# Nanobody substitutions against a BolA-like protein from Metakinetoplastina

Target, the BolA-like protein (possibly a single domain of it): MFRMTRLRMAITAADIEAKLRNSEKLKPVHGVKVVDVSGGCGSFFNITVTSAAFRDRSLVQQHRLVNEVLKGEIPLIHGFSLTTKVE

Starting nanobody, numbered sequentially rather than by an antibody scheme: DVQLVESGGGLVQAGGSLRLSCAASGFTFSDYNMYWGRQAPGKGREWVSGILADDGSTAYASSVKGRFTISRDNAKNTLYLQMNNLKPEDTALYYCVKPYFNLGGRFVIYVDLSYWGQGTQVTVSS

Predicted complex (target, then binder):
Amino acid sequence: MFRMTRLRMAITAADIEAKLRNSEKLKPVHGVKVVDVSGGCGSFFNITVTSAAFRDRSLVQQHRLVNEVLKGEIPLIHGFSLTTKVE
Amino acid sequence: DVQLVESGGGLVQAGGSLRLSCAASGFTFSDYNMYWGRQAPGKGREWVSGILADDGSTAYASSVKGRFTISRDNAKNTLYLQMNNLKPEDTALYYCVKPYFNLGGRFVIYVDLSYWGQGTQVTVSS
Repeated sequence: MFRMTRLRMAITAADIEAKLRNSEKLKPVHGVKVVDVSGGCGSFFNITVTSAAFRDRSLVQQHRLVNEVLKGEIPLIHGFSLTTKVE
Repeated sequence: DVQLVESGGGLVQAGGSLRLSCAASGFTFSDYNMYWGRQAPGKGREWVSGILADDGSTAYASSVKGRFTISRDNAKNTLYLQMNNLKPEDTALYYCVKPYFNLGGRFVIYVDLSYWGQGTQVTVSS
């Protein structure tokens, strides 16, 4: 039985979602929605994050916190849109 | 005061073409990445295309790649979107988008940290 080796060159929506959901900086995370809008190529994502960690932070601070969490992923993609929510 | 005024929308049959324009004022246009976004009926806003200030690099959502072309004319403070081979699913309100700040040569829209124009309606009939 031969094994098919899969080489992954692109970041996925699931990779981004897992990074956001598991972040110590964003606990507690109430919701994450990541949609690959590049047709599955991992180039562009629409991202919505709902987290209590955003409470009492300005919108700029909220977005910067998400950028810090995703600092390893952002260089591997061409672009994204970001919406942050406190809930 | 940042102002973004979109124009060029209209009703067109499937397979047709439109060219959108965005007249920009109130900031140094050439310093900023610029984007087109759109909102289809009953859906959220989505990223369509972007053009970087530093090197003019462009990028497109897969749904429009090969059909739409973003360009800018820094002398006229104008952003353009040439839309060819239009489909009914392209029906949306189209927005010119200016970020509050650039992010390191990235195609990024922080939805709530960007200026959005009033939009121009594009309607594609089958």

Nothing was measured in a laboratory, so every structure and every effect described here is a computed prediction.

## 1. Arg106Ile and Leu113Phe

The first candidate replaced a charged side chain with a hydrophobic one and a leucine with an aromatic ring, both in the binder's CDR3 loop. The starting design had no reliable placement on the target, so neither original residue had known contacts. The pair was predicted to weaken binding and was dropped. The candidate could not be placed reliably either, leaving no contacts to explain the decline.

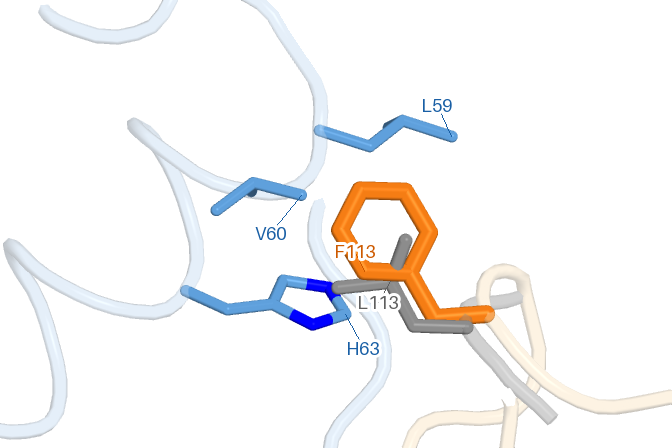
Leu113Phe near target Leu59, Val60 and His63, with the old side chain in gray, the new one in orange and target residues in blue. Dashes in these pictures mark polar contacts in a single prediction; only those that persist from model to model count as bonds in the text.

## 2. Ala59Leu

Binder Ala59, in CDR2, likewise had no assignable contacts. Lengthening it to leucine was predicted to strengthen binding, and this candidate became the working design. The complex now had a well-defined arrangement, in which the new leucine packed against target Phe44. Leucine probably reached a hydrophobic ring that alanine's methyl group was too short to cover.

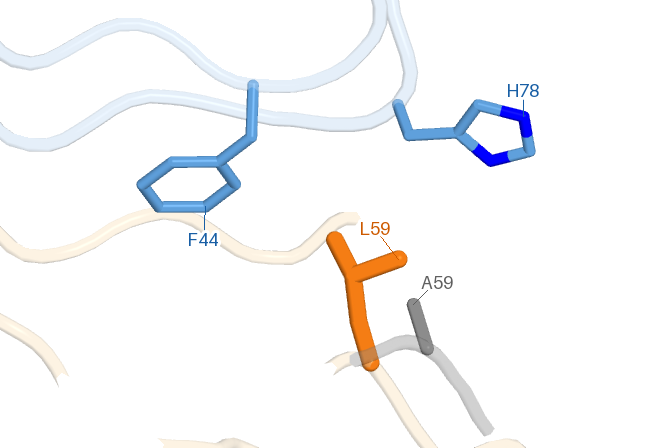
Ala59Leu shown with target Phe44 and His78.

## 3. Leu59Ile and Phe107Leu

Binder Leu59 and the CDR3 residue Phe107 both rested on target Phe44, and Phe107 also formed main-chain hydrogen bonds with target His78 and Phe80. With both replaced, the nanobody was far less likely to bind, by the model, and the working design was kept. No dependable complex remained. Both new residues were hydrophobic, which suggested that shape mattered around Phe44, although either the shifted branch point or the missing ring could have been responsible.

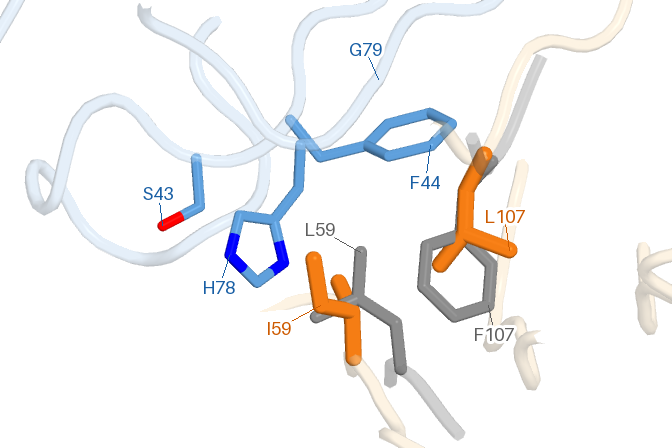
Phe107Leu and Leu59Ile shown with target Ser43, Phe44, His78 and Gly79.

## 4. Arg106Gly and Asp112Asn

In CDR3, Arg106 lay against target Ile74 and hydrogen-bonded to the backbone of target Ile74 and Ile77, while Asp112 touched the target's own Leu59. The substitutions were computed to be strongly unfavorable and were not retained. The binding arrangement became uncertain. Glycine has no side chain to supply arginine's hydrogen bonds or packing, a plausible cause, but the loss of charge at position 112 may also have contributed.

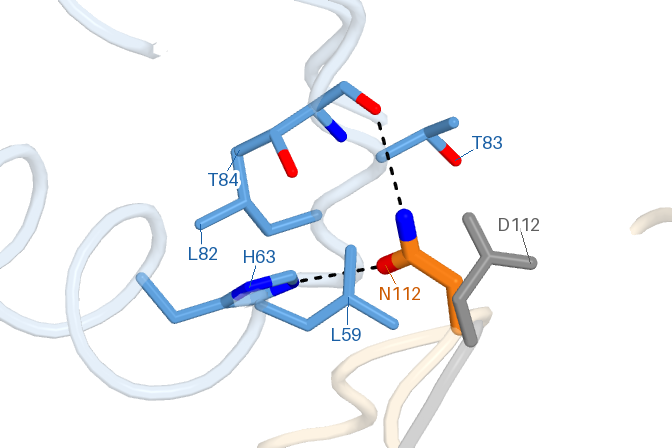
Asp112Asn shown with target Leu59, His63, Leu82, Thr83 and Thr84.

## 5. Arg106Gly and Leu113Pro

This candidate again removed the arginine beside target Ile74 and Ile77. It also changed binder Leu113, which sat on the helical target residues Leu59, Val60 and His63. Predicted binding weakened sharply, so the working design stood. The model found no convincing placement. Proline restricts the backbone and has less reach than leucine, so it may have compounded any cost of losing the arginine.

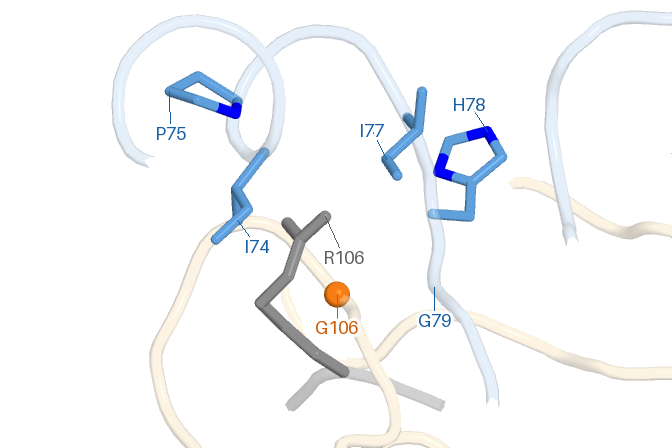
Arg106Gly shown with target Ile74, Pro75, Ile77, His78 and Gly79.

## 6. Gly105Ser and Val108Ser

Within CDR3, Gly105 had no consistent target contact, and Val108 packed against target Phe80. The two serines were predicted to be tolerated, with essentially no change, and were not carried forward.

Ser105 grazed target Ile74, His78, Gly79 and Phe80. Ser108 still touched Phe80 and added a hydrogen bond to its backbone. However, binder Arg106 lost its packing and hydrogen bond with Ile74, and binder Phe107 lost its main-chain bond with Phe80. The gains and losses may have roughly canceled.

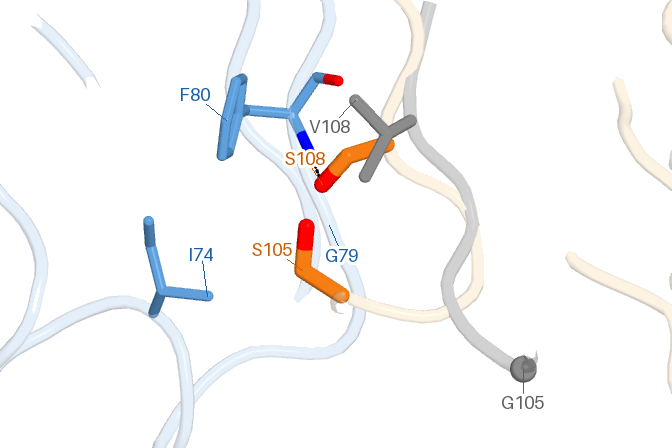
Val108Ser and Gly105Ser shown with target Ile74, Gly79 and Phe80.

## 7. Leu59Asn and Arg106Asn

Asparagine replaced both binder Leu59, which covered target Phe44, and binder Arg106, which engaged target Ile74 and Ile77. The combination was predicted to be highly damaging and was discarded. The nanobody no longer had a clear position on the target. A polar amide is probably a poor partner for the Phe44 ring and too short to imitate arginine, though the two effects could not be separated.

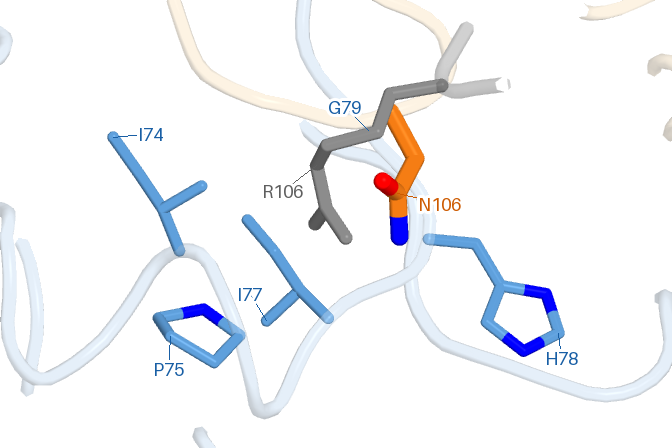
Arg106Asn shown with target Ile74, Pro75, Ile77, His78 and Gly79.

## 8. Tyr110Leu

Tyr110, in CDR3, packed against target His63, Phe80 and Leu82 and hydrogen-bonded to target Asn67, bridging a helix and a strand. Leucine here was predicted to weaken binding greatly, and the tyrosine stayed. The candidate yielded no trustworthy complex. Leucine preserved hydrophobic character but offered neither a flat ring nor a polar tip for Asn67, and the site probably needed one or both.

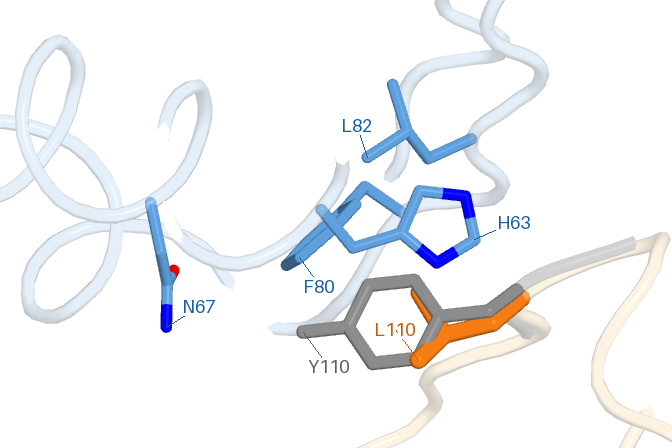
Tyr110Leu shown with target His63, Asn67, Phe80 and Leu82.

## 9. Val108Met

Binder Val108, in contact with target Phe80, was changed alone to the longer methionine. The result was computed to be unfavorable and was set aside. Met108 still packed on Phe80, so the contacts did not explain the decline. Since serine had been tolerated alongside Gly105Ser, this position may suit compact side chains better than long, flexible ones.

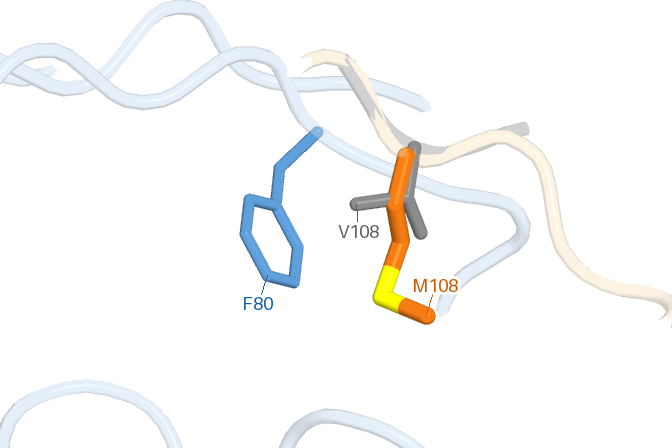
Val108Met shown with target Phe80.

## 10. Ile109Asn and Leu113Phe

Ile109, in CDR3, paired its backbone with target Phe80 and Leu82 and packed on target Ser81. Binder Leu113 touched target Leu59, Val60 and His63. By the model, this candidate was much less likely to bind, and the working design was unchanged. Its docking geometry was unresolved. Asparagine favors an extended strand less than isoleucine does and may have loosened the backbone pairing, while phenylalanine may have crowded the target helix.

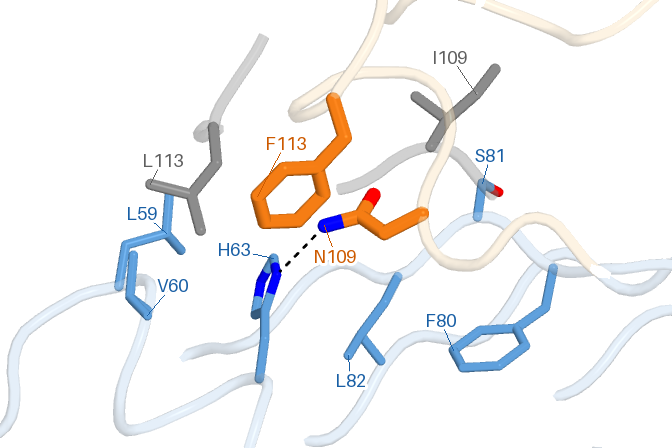
Ile109Asn and Leu113Phe shown with target Leu59, Val60, His63, Phe80, Ser81 and Leu82.

## 11. Arg106Leu and Asp112Ser

The next candidate altered binder Arg106, next to target Ile74 and Ile77, and binder Asp112, next to target Leu59. A large loss of binding was predicted, and neither substitution was kept. No reliable interface emerged. Leucine could in principle pack on Ile74, but its side chain cannot donate hydrogen bonds. The arginine thus appeared useful, although every replacement had been accompanied by a second substitution.

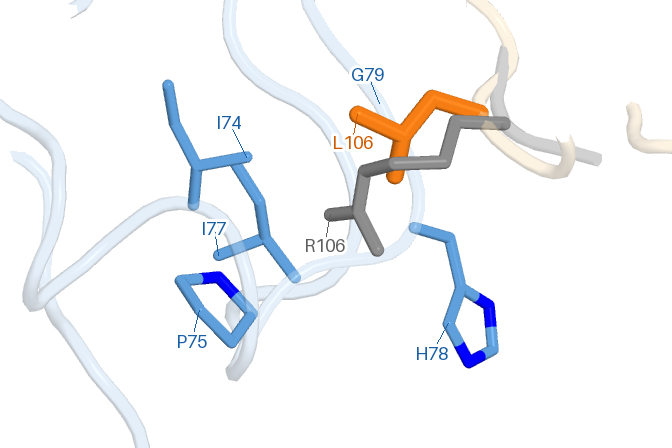
Arg106Leu shown with target Ile74, Pro75, Ile77, His78 and Gly79.

## 12. Phe101Tyr and Val111Glu

Of these CDR3 residues, Phe101 had no persistent target contact, whereas Val111 was hydrogen-bonded to target Leu82, backbone to backbone. The pair was predicted to be severely damaging and was rejected. The model could not settle on a complex. Glutamate was the likelier cause, because it replaced a strand-favoring residue with a charged one beside hydrophobic Leu82, but it was not tested alone.

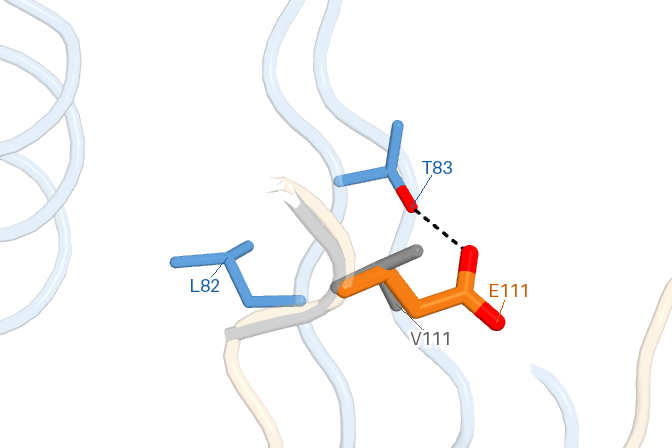
Val111Glu shown with target Leu82 and Thr83.

## 13. Asp54Gly and Tyr100Glu

Neither Asp54 in CDR2 nor Tyr100 in CDR3 made steady contact with the target. Replacing them was predicted to be advantageous, and both substitutions entered the working design. The new residues also made no steady contact, and binder Leu113 lost its packing on target Val60, so the contacts did not account for the gain. An indirect effect on loop conformation was possible, from either substitution or both.

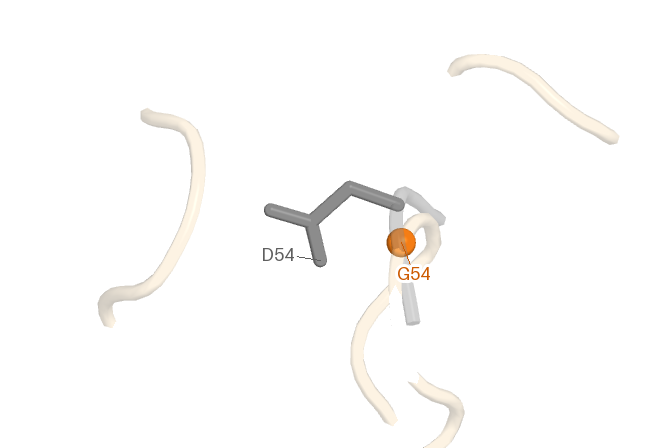
Asp54Gly, with no target residue near enough to be drawn.

## 14. Tyr110Phe

This substitution removed only the hydroxyl of binder Tyr110, the residue lying among target His63, Phe80 and Leu82 and hydrogen-bonded to target Asn67. The change was computed to be very unfavorable, and tyrosine was retained. The complex lost its defined arrangement. A ring alone was evidently insufficient, which pointed to the hydroxyl and its bond with Asn67 as an important anchor.

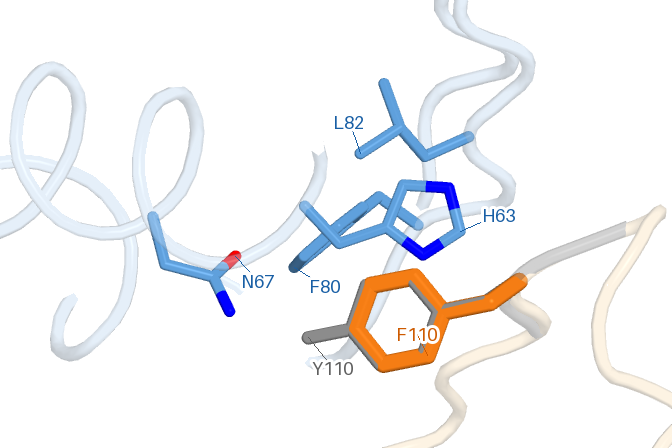
Tyr110Phe shown with target His63, Asn67, Phe80 and Leu82.

## 15. Phe107Ile

In the working design, binder Phe107 packed on target Phe44 and His78 and paired its backbone with target His78 and Phe80. Isoleucine made the nanobody far less likely to bind, by the model, and was not adopted. No credible placement was found. Isoleucine can form the same main-chain bonds, so the loss probably reflected the missing ring between two aromatic target residues, in keeping with the earlier candidate containing Phe107Leu.

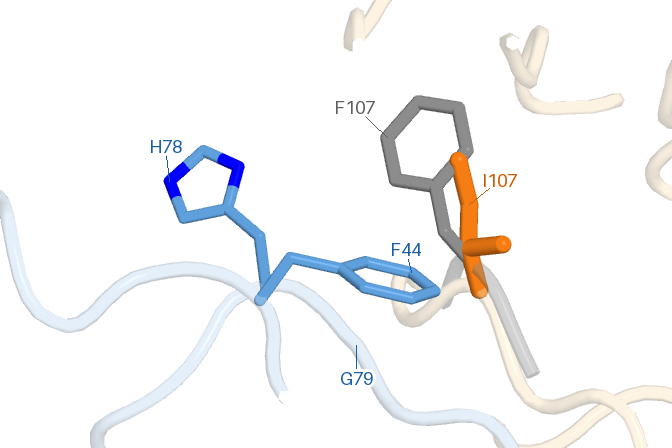
Phe107Ile shown with target Phe44, His78 and Gly79.

## 16. Tyr110Lys and Leu113Ile

Binder Tyr110 contacted target His63, Asn67, Phe80 and Leu82, and binder Leu113 rested on target Leu59 and His63. Changing both was predicted to weaken binding drastically, so the working design remained. The candidate's position on the target was indeterminate. Lysine can donate hydrogen bonds, but it lacks a ring and would bring a charge into largely hydrophobic surroundings. That could have sufficed, leaving the effect of Leu113Ile unknown.

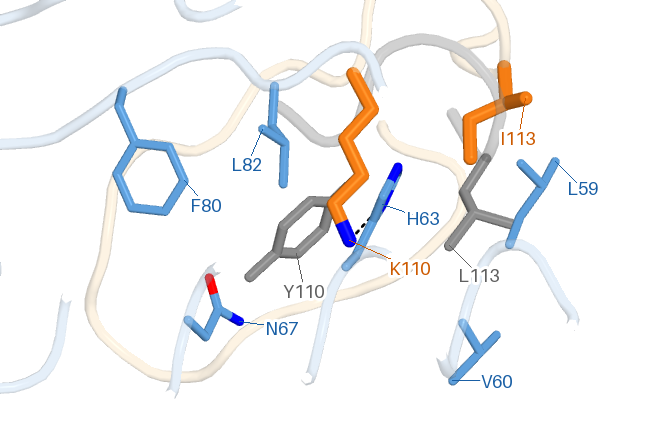
Tyr110Lys and Leu113Ile shown with target Leu59, Val60, His63, Asn67, Phe80 and Leu82.

## 17. Leu103Asp and Phe107Tyr

Leu103, in CDR3, had no lasting target contact, while binder Phe107 packed on target Phe44 and His78 and made main-chain bonds with His78 and Phe80. The pair was computed to be favorable and was carried into the working design.

Tyr107 kept the phenylalanine's contacts, and Asp103 made no steady ones. Binder Arg106 gained packing on target His78 but lost its hydrogen bond to the backbone of target Ile77. Retaining a ring probably preserved the fit at position 107, although the gain could not be assigned to either substitution.

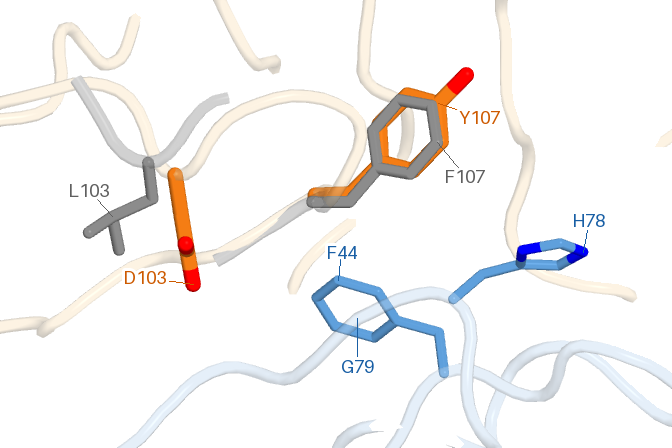
Phe107Tyr and Leu103Asp shown with target Phe44, His78 and Gly79.

## 18. Tyr110Ile

Isoleucine was placed at binder position 110, where tyrosine packed on target His63, Phe80 and Leu82 and bonded to target Asn67. It was predicted to be very damaging and was not kept. The model gave no secure binding arrangement. Like leucine, phenylalanine and lysine, isoleucine lacked the combination of ring and hydroxyl that this site appeared to require.

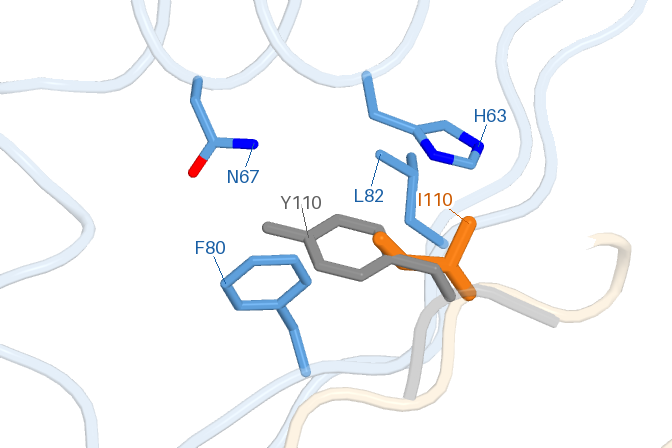
Tyr110Ile laid onto the working design's pose, shown with target His63, Asn67, Phe80 and Leu82.

## Final design

The best design was candidate 17, which carried Asp54Gly, Ala59Leu, Tyr100Glu, Leu103Asp and Phe107Tyr. It had a confidently modelled interface and was predicted to be far more likely to bind than the starting nanobody.

Final sequence: DVQLVESGGGLVQAGGSLRLSCAASGFTFSDYNMYWGRQAPGKGREWVSGILAGDGSTLYASSVKGRFTISRDNAKNTLYLQMNNLKPEDTALYYCVKPEFNDGGRYVIYVDLSYWGQGTQVTVSS

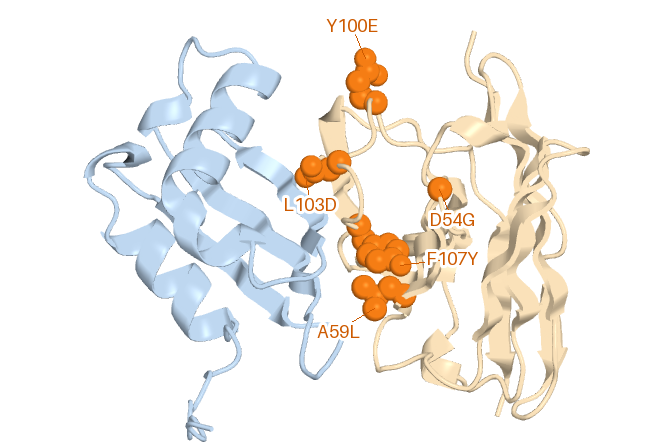
The whole final complex, with the target in pale blue, the binder in pale orange and the side chains that differ from the start as orange spheres.

## What the predictions favor against this target

The predictions favored an extended CDR3 running along the target strand, with the backbones of binder residues 107, 109 and 111 bonded to target His78, Phe80 and Leu82. Strand-favoring Ile109 and Val111 suited this pairing. The clearest side-chain requirements were tyrosine at 110, for packing and the bond to target Asn67, and an aromatic ring at 107, against target Phe44 and His78.

Leucine at binder position 59 was favored for covering Phe44. Nearby, framework Trp47 packed on target Val37 and Phe44, and framework Ser62 bonded to Val37 and touched target Ser38, though neither was varied. A compact residue suited position 108. On evidence from paired substitutions only, the predictions also favored keeping Arg106 by target Ile74 and His78, and Asp112 and Leu113 against the helix bearing target Leu59.

The changes to avoid, by the model, were replacing Tyr110, even with phenylalanine, putting an aliphatic residue at 107 or methionine at 108, and, less certainly, introducing polar or charged residues at 59, 109 or 111.